The target was a short subunit dehydrogenase from Pseudomonadota.

Target sequence: MNRSVLVTGAGSGIGEACALRLARQGWQVALVGRRREALERVARQCDGLVLAGDAADSANWTGFIEQVRARFDGLDAVIACAGGHGLGASEQTSDSAWREALRSNLDSAFHTARACLPLLRERRGSLVLRSWVTKCGRKRWTWPTPLRSTPC

Starting minibinder sequence: DDDDELLERFARAAARFAESGGDDEDDRDAFADPLVELLERFLSLSPSERREFLDRLAPALHRAFQSSGASMEFVIIDGDKVYFFPASSSQ

In silico complex, binder last:
Amino acid sequence: MNRSVLVTGAGSGIGEACALRLARQGWQVALVGRRREALERVARQCDGLVLAGDAADSANWTGFIEQVRARFDGLDAVIACAGGHGLGASEQTSDSAWREALRSNLDSAFHTARACLPLLRERRGSLVLRSWVTKCGRKRWTWPTPLRSTPC
Amino acid sequence: DDDDELLERFARAAARFAESGGDDEDDRDAFADPLVELLERFLSLSPSERREFLDRLAPALHRAFQSSGASMEFVIIDGDKVYFFPASSSQ
Repeated sequence: MNRSVLVTGAGSGIGEACALRLARQGWQVALVGRRREALERVARQCDGLVLAGDAADSANWTGFIEQVRARFDGLDAVIACAGGHGLGASEQTSDSAWREALRSNLDSAFHTARACLPLLRERRGSLVLRSWVTKCGRKRWTWPTPLRSTPC
Repeated sequence: DDDDELLERFARAAARFAESGGDDEDDRDAFADPLVELLERFLSLSPSERREFLDRLAPALHRAFQSSGASMEFVIIDGDKVYFFPASSSQ
């Protein structure tokens, strides 16, 4: 049986690159992302299963898993590429940007894992999650007491 | 050995991708290729071999990110086990 993979964030960037690379090696590929048109462009290059919807919205996952089970003989891997930045934030980050970062990084990862893990366990498959961690809000190391650092 | 070389290549590619911001075609391929190789190797391993492989990933990431101004975080879930790999220049 050919191996199968589900990729989130598959309509662009690293998710698209992984999906196309795996398809060239004979993997069956499911493509999750918010923009159907972008996923269909990728799918035309790799005969991928298009699963259009927001990975951070739990309501989508029942339908996604049904389609995976209908098309694939199991699931060997998940690559979760949703979210471009880590969970840290700076003082300049707006509330709406922060809330979207939480959604795109935390909710999408949790719902992806919860929905896919049963299928992965049947095949001894694995899930790889990726996020960026930014350097914000942390105290800097400073000199001992005789010297003072100035804030940047 | 061959697994150590793969882990080092993956870790260096991850660090470069994190530093570059990652949206051009070269950055996509440079990280996607070793990620796919690592995935294929990992899935070929027995459960005990997977644990040993992941134990070697953390120091490879640490070495590759030592000079980086960026950071990256990996979580791998294998069966009922969760592995957390922070990667940054903080020592």

All structures, and all effects on the binding interface, were predicted by computation rather than measured.

## Mutant 1: F17W, V75L

The predicted effect of F17W with V75L was neutral relative to the starting design, which remained the parent. In the binder's first helix, W17 rested against target I14 as F17 had. In its first strand, L75 kept both the backbone hydrogen bonding and the side-chain contact with target L129. Both sites apparently accommodated a larger hydrophobic residue.

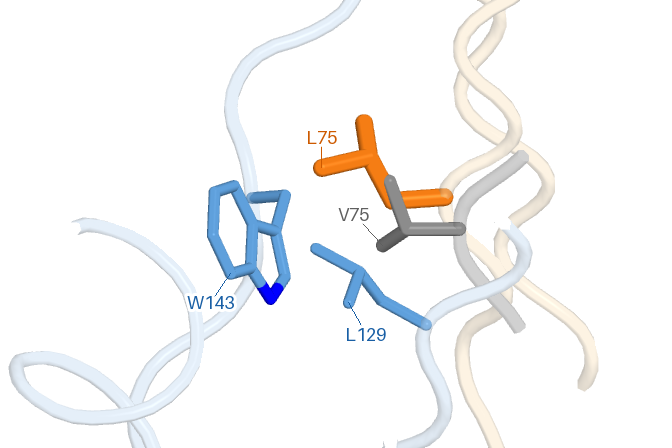
V75L beside target L129 and W143, with the old side chain gray, the new one orange and target residues blue. Each close-up shows one of several predicted models, with close polar atoms joined by dashes; the text counts only contacts that most of the models share.

## Mutant 2: L39F, V75D

Combining L39F and V75D had a strongly negative predicted effect. In the binder's second helix, F39 still touched target A77 and I79 but traded W27 for V128. D75 retained backbone pairing with target L129 but lost the side-chain contact. A charge beside that leucine was plausibly costly, although the bulkier F39 may also have contributed.

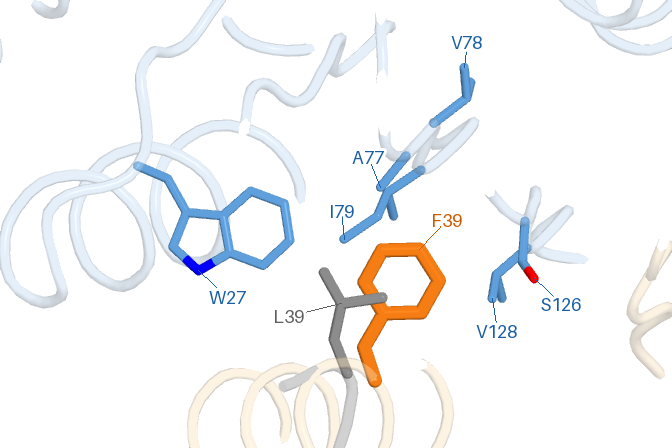
L39F with target W27, A77, I79 and V128.

## Mutant 3: E19D, L35A, I77V, D80W

For E19D, L35A, I77V and D80W together, the predicted effect was strongly negative. The mutant could not be placed reliably on the target. In the parent, binder L35 had contacted target C18 and binder I77 had paired with target L127, while positions 19 and 80 made no consistent contact. Shortening both hydrophobic side chains may have weakened the interface.

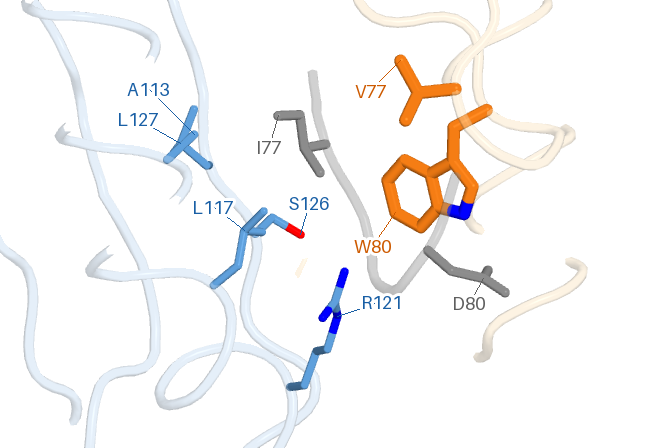
I77V and D80W overlaid on the parent's pose, near target L117, R121 and L127.

## Mutant 4: A32L, L43I

A32L and L43I, both in the second helix, produced a negative predicted effect. L32 touched target A17 and C18, as alanine had, whereas I43 kept target G125 but exchanged W27 and D76 for R3. Binder L35 and L39 also lost contact with target C18 and I79, respectively, suggesting that the helix was less well seated.

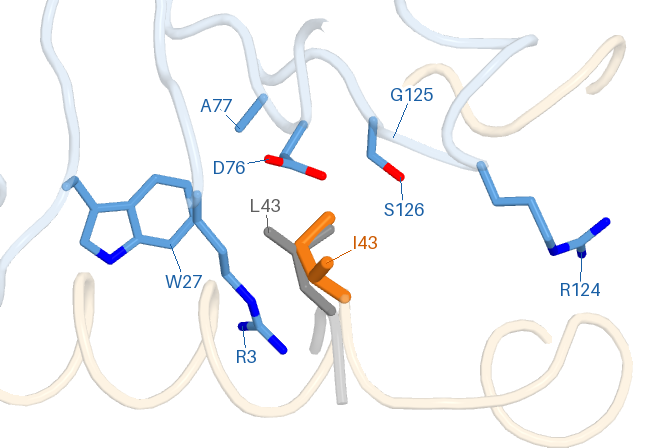
L43I among target R3, W27, D76 and G125.

## Mutant 5: R12E, R28K, F42H, V75T

With R12E, R28K, F42H and V75T, the predicted effect was positive, and this mutant became the parent. H42 replaced a nonpolar contact with a hydrogen bond to target S126, a suitable match for its hydroxyl. K28 reached target A17 as well as G13. T75, similar in shape to valine, preserved the interactions with target L129. Position 12 stayed off the interface, and binder L35 lost its hold on target C18. The gain could not be assigned to any one mutation.

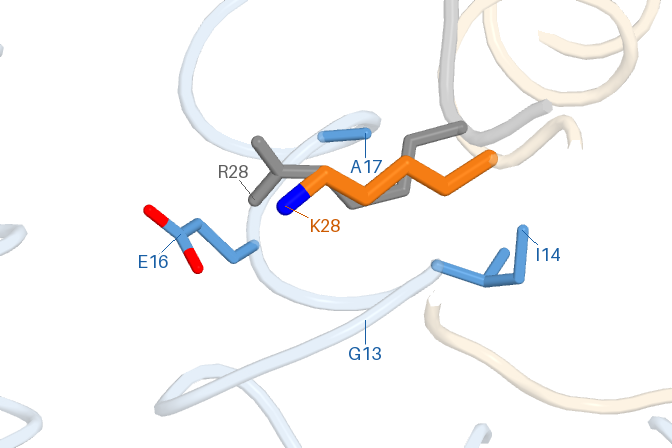
R28K beside target G13 and A17.

## Mutant 6: E19D, M72F

E19D and M72F made no appreciable predicted difference, and neither was retained. D19, in the first helix, gained a salt bridge and a backbone hydrogen bond with target K135. Strand residue 72 moved from target W132 to V133. Any benefit may have been offset as binder K28 and P47 lost contact with target A17 and R124, respectively.

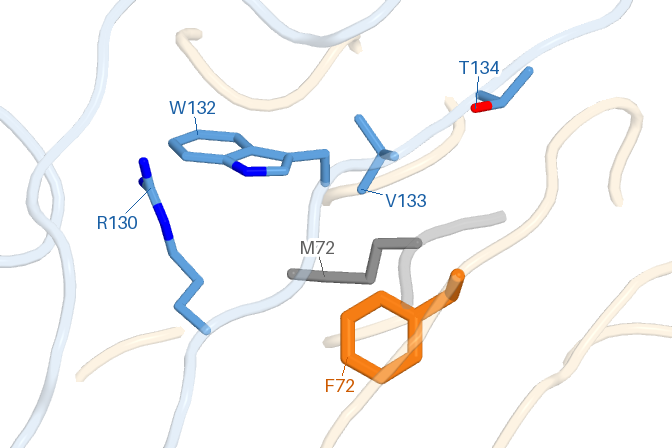
M72F near target W132 and V133.

## Mutant 7: F31P, L39I

A strongly negative effect was predicted for F31P with L39I. P31 gave up the phenylalanine's contact with target I14, and I39 touched target C18, I79 and V128 instead of A77 and I79. The binder shifted, pulling its F17 and K28 away from the target's I14 region. Proline lacks a backbone amide hydrogen and may have distorted the second helix.

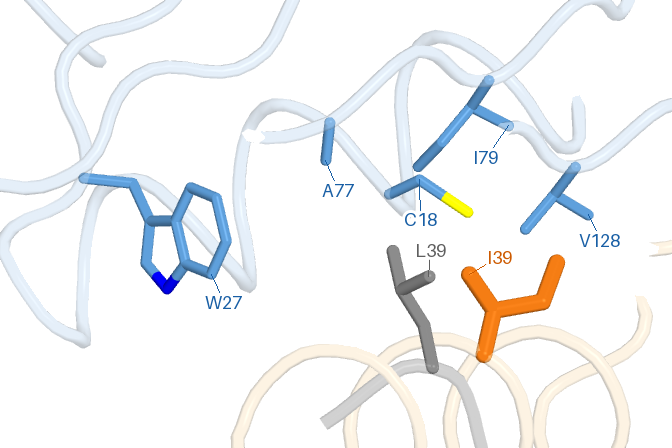
L39I with target C18, A77, I79 and V128.

## Mutant 8: D24E, A32H

The pair D24E and A32H was predicted to have a negative effect. Loop position 24 remained off the interface. H32 contacted target I14 and A17 rather than A17 and C18, and farther along the helix binder E40 no longer lay against target W27. Together with A32L, this suggested limited room at position 32.

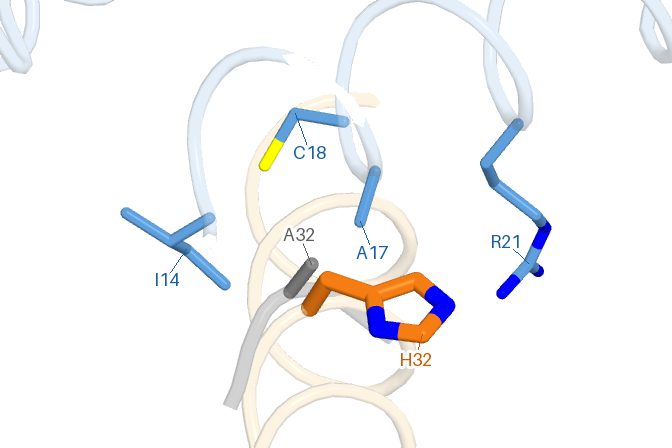
A32H against target I14, A17 and C18.

## Mutant 9: M72Q, T75V

When M72Q was combined with the reversion T75V, the predicted effect was strongly negative. Q72 touched target R130 in place of W132, and the binder changed position. V75 maintained the same interactions with target L129 as threonine. Loss of a hydrophobic side chain at position 72 was a plausible cause, since phenylalanine had been tolerated, but the reversion could not be excluded.

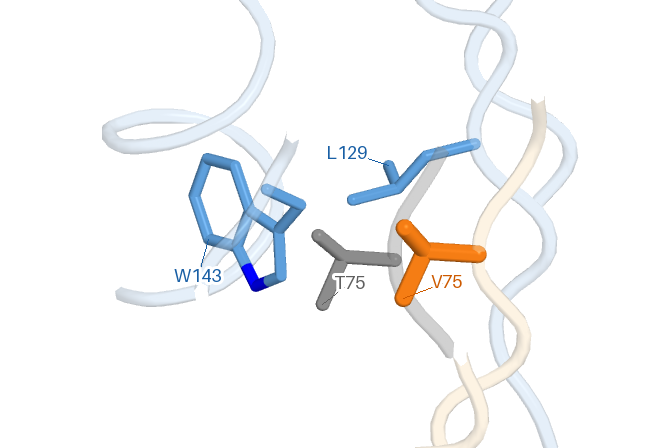
T75V beside target L129 and W143.

## Mutant 10: F31Y, L38F, H42F, T75V

F31Y, L38F, H42F and T75V together gave a negative predicted effect. Y31 and V75 preserved contact with target I14 and L129, respectively, and position 38 stayed clear of the target. F42 still touched target S126 but could not hydrogen-bond to it, consistent with a preference for histidine. Binder I76 and P47 also lost contact with target V128 and R124, respectively.

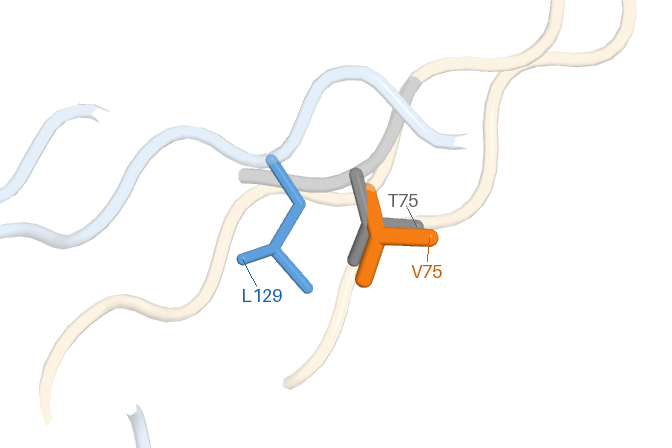
T75V next to target L129.

## Mutant 11: F17L, D29Y, L43E, A70S

The predicted effect of F17L, D29Y, L43E and A70S was negative. L17 kept target I14 but lost R130, Y29 made fuller contact with target A17, and loop position 70 remained unengaged. E43 exchanged leucine's contacts with target W27 and G125 for hydrogen bonds to target S126, which lost its bond to binder D78. The new polar interactions may not have compensated for these losses.

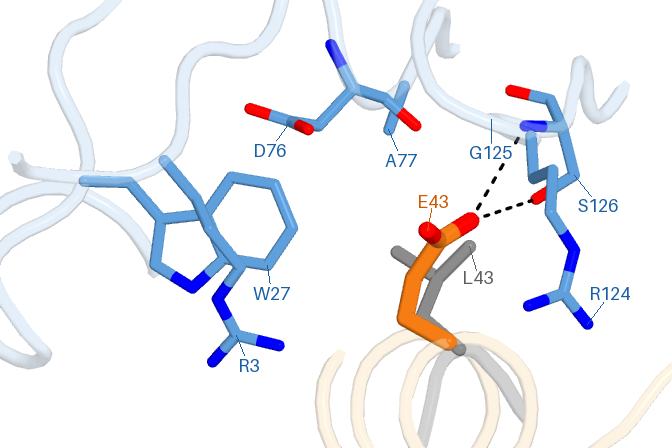
L43E near target W27, G125 and S126.

## Mutant 12: E40D, S44A, A70V, D78P

Introducing E40D, S44A, A70V and D78P led to a strongly negative predicted effect. The shorter D40 formed a salt bridge with target R3 but lost its hydrogen bond and packing with W27. Strand residue P78 could not reproduce aspartate's hydrogen bond to target S126. A44, like serine, only grazed target R3, and V70 reached target K135. The lost hydrogen bonds may have outweighed the gains.

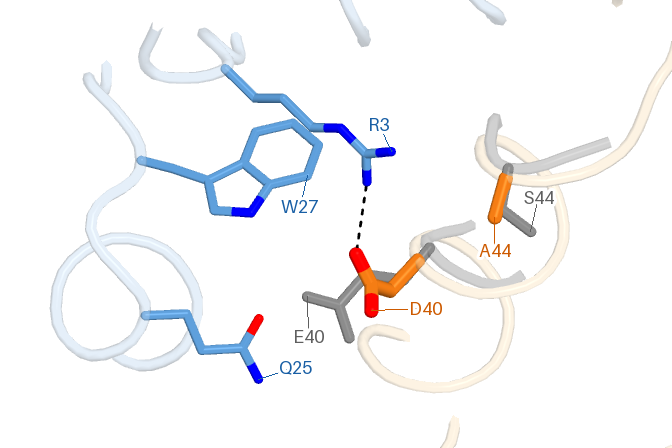
E40D and S44A with target R3, Q25 and W27.

## Mutant 13: F17M, E25T

F17M with E25T was predicted to be neutral, leaving the parent unchanged. M17 kept contact with target I14 but not R130, and position 25, in the second helix, stayed off the interface. An aromatic ring therefore seemed dispensable at position 17.

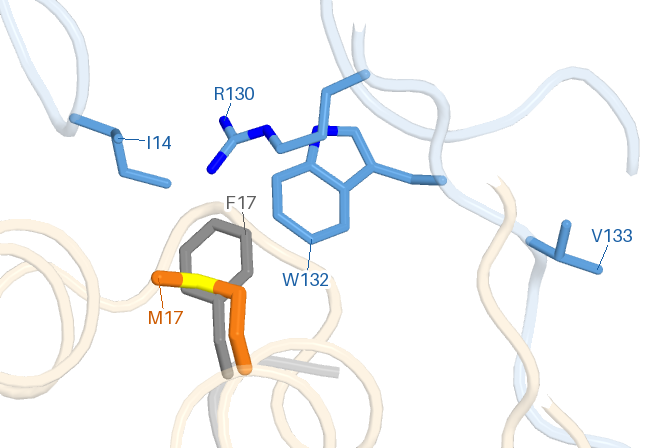
F17M near target I14 and R130.

## Mutant 14: G22E, L35F

G22E and L35F had a positive predicted effect and were carried forward in a new parent. Loop residue 22, which as glycine had only brushed target H85, formed a salt bridge with target R130. L35 had marginally reached target C18 and I79, whereas F35 settled against both and against V128. Binder K28 lost target A17, and binder L39 lost target I79. The ring probably filled a hydrophobic gap, although its contribution was not separated from that of the salt bridge.

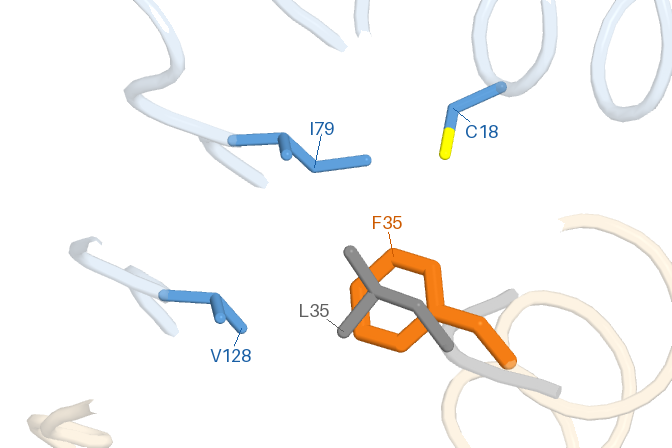
L35F against target C18, I79 and V128.

## Mutant 15: V36A, E73L

For V36A with E73L, the prediction was a negative effect. A36 still touched target R21 and L22, and L73 kept its backbone pairing with target S131. Binder E40 lost target Q25, but other contacts were gained, so the contacts did not clearly explain the decline.

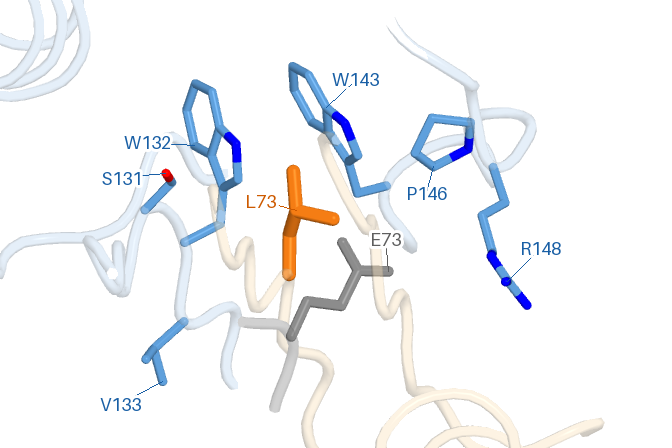
E73L near target S131, W132 and R148.

## Mutant 16: F31M, L43N, R50N, F84Q

The combination of F31M, L43N, R50N and F84Q had a strongly negative predicted effect. No dependable binding arrangement emerged. In the parent, F31 had contacted target I14, L43 had touched target W27 and G125, and R50, in the third helix, had hydrogen-bonded to the target R124 backbone. F84, in the second strand, had no stable target contact. Altering several anchors at once may have been too disruptive.

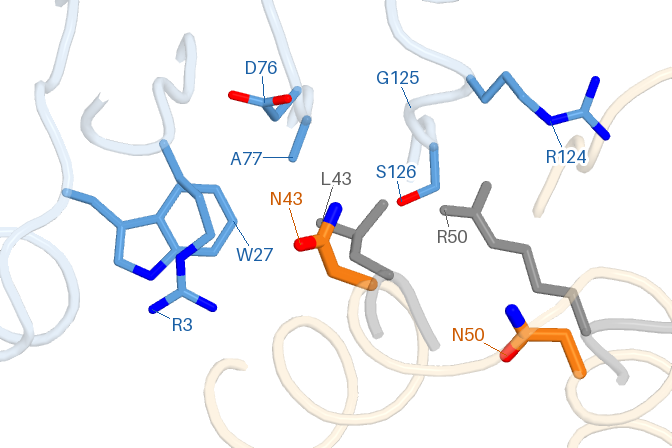
L43N and R50N overlaid near target W27, R124 and G125.

## Final design and target preferences

Mutant 14 was the best design. It carried R12E, G22E, R28K, L35F, F42H and V75T, and had a confidently predicted interface that improved on the start.

Final sequence: DDDDELLERFAEAAARFAESGEDDEDDKDAFADPFVELLERHLSLSPSERREFLDRLAPALHRAFQSSGASMEFTIIDGDKVYFFPASSSQ

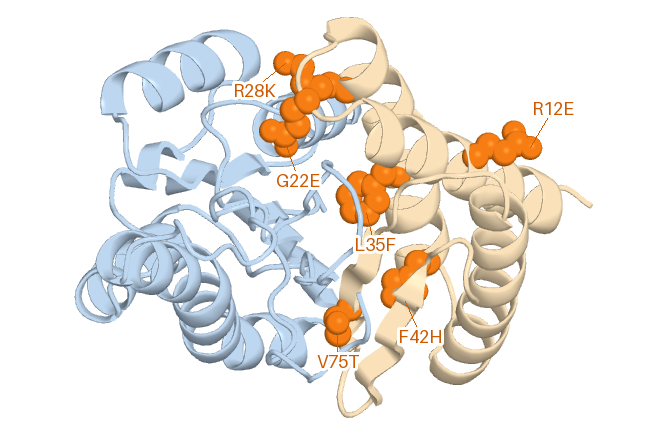
The final complex, with the target pale blue, the binder pale orange and side chains that differ from the start as orange spheres.

The predictions favored a binder that laid a helix across a largely hydrophobic target surface and paired strand residues 73, 75 and 77 with target S131, L129 and L127. Because mutations were always combined, preferences at individual positions remained inferences.

Along the helix, the favored binder residues were F31 against target I14, a small A32 against A17 and C18, and a large F35 against C18, I79 and V128. V36, L39 and L43 extended this face over target L22, A77 and W27. The strand favored uncharged T75 and hydrophobic residues at 72 and 77, while position 17 accepted phenylalanine, tryptophan or methionine.

Polar contacts completed the predicted interface. Binder E22 and D33 formed salt bridges with target R130 and R21, respectively. Binder E40 hydrogen-bonded to target W27, binder H42 and D78 to target S126, and binder R50 to the target R124 backbone.

The predictions disfavored mutants with proline at 31 or 78, bulk at 32, smaller side chains at 35, 36 or 40, a charge at 75, or any tested replacement of L39 or L43. New polar contacts did not rescue mutants that had lost their contact with target W27.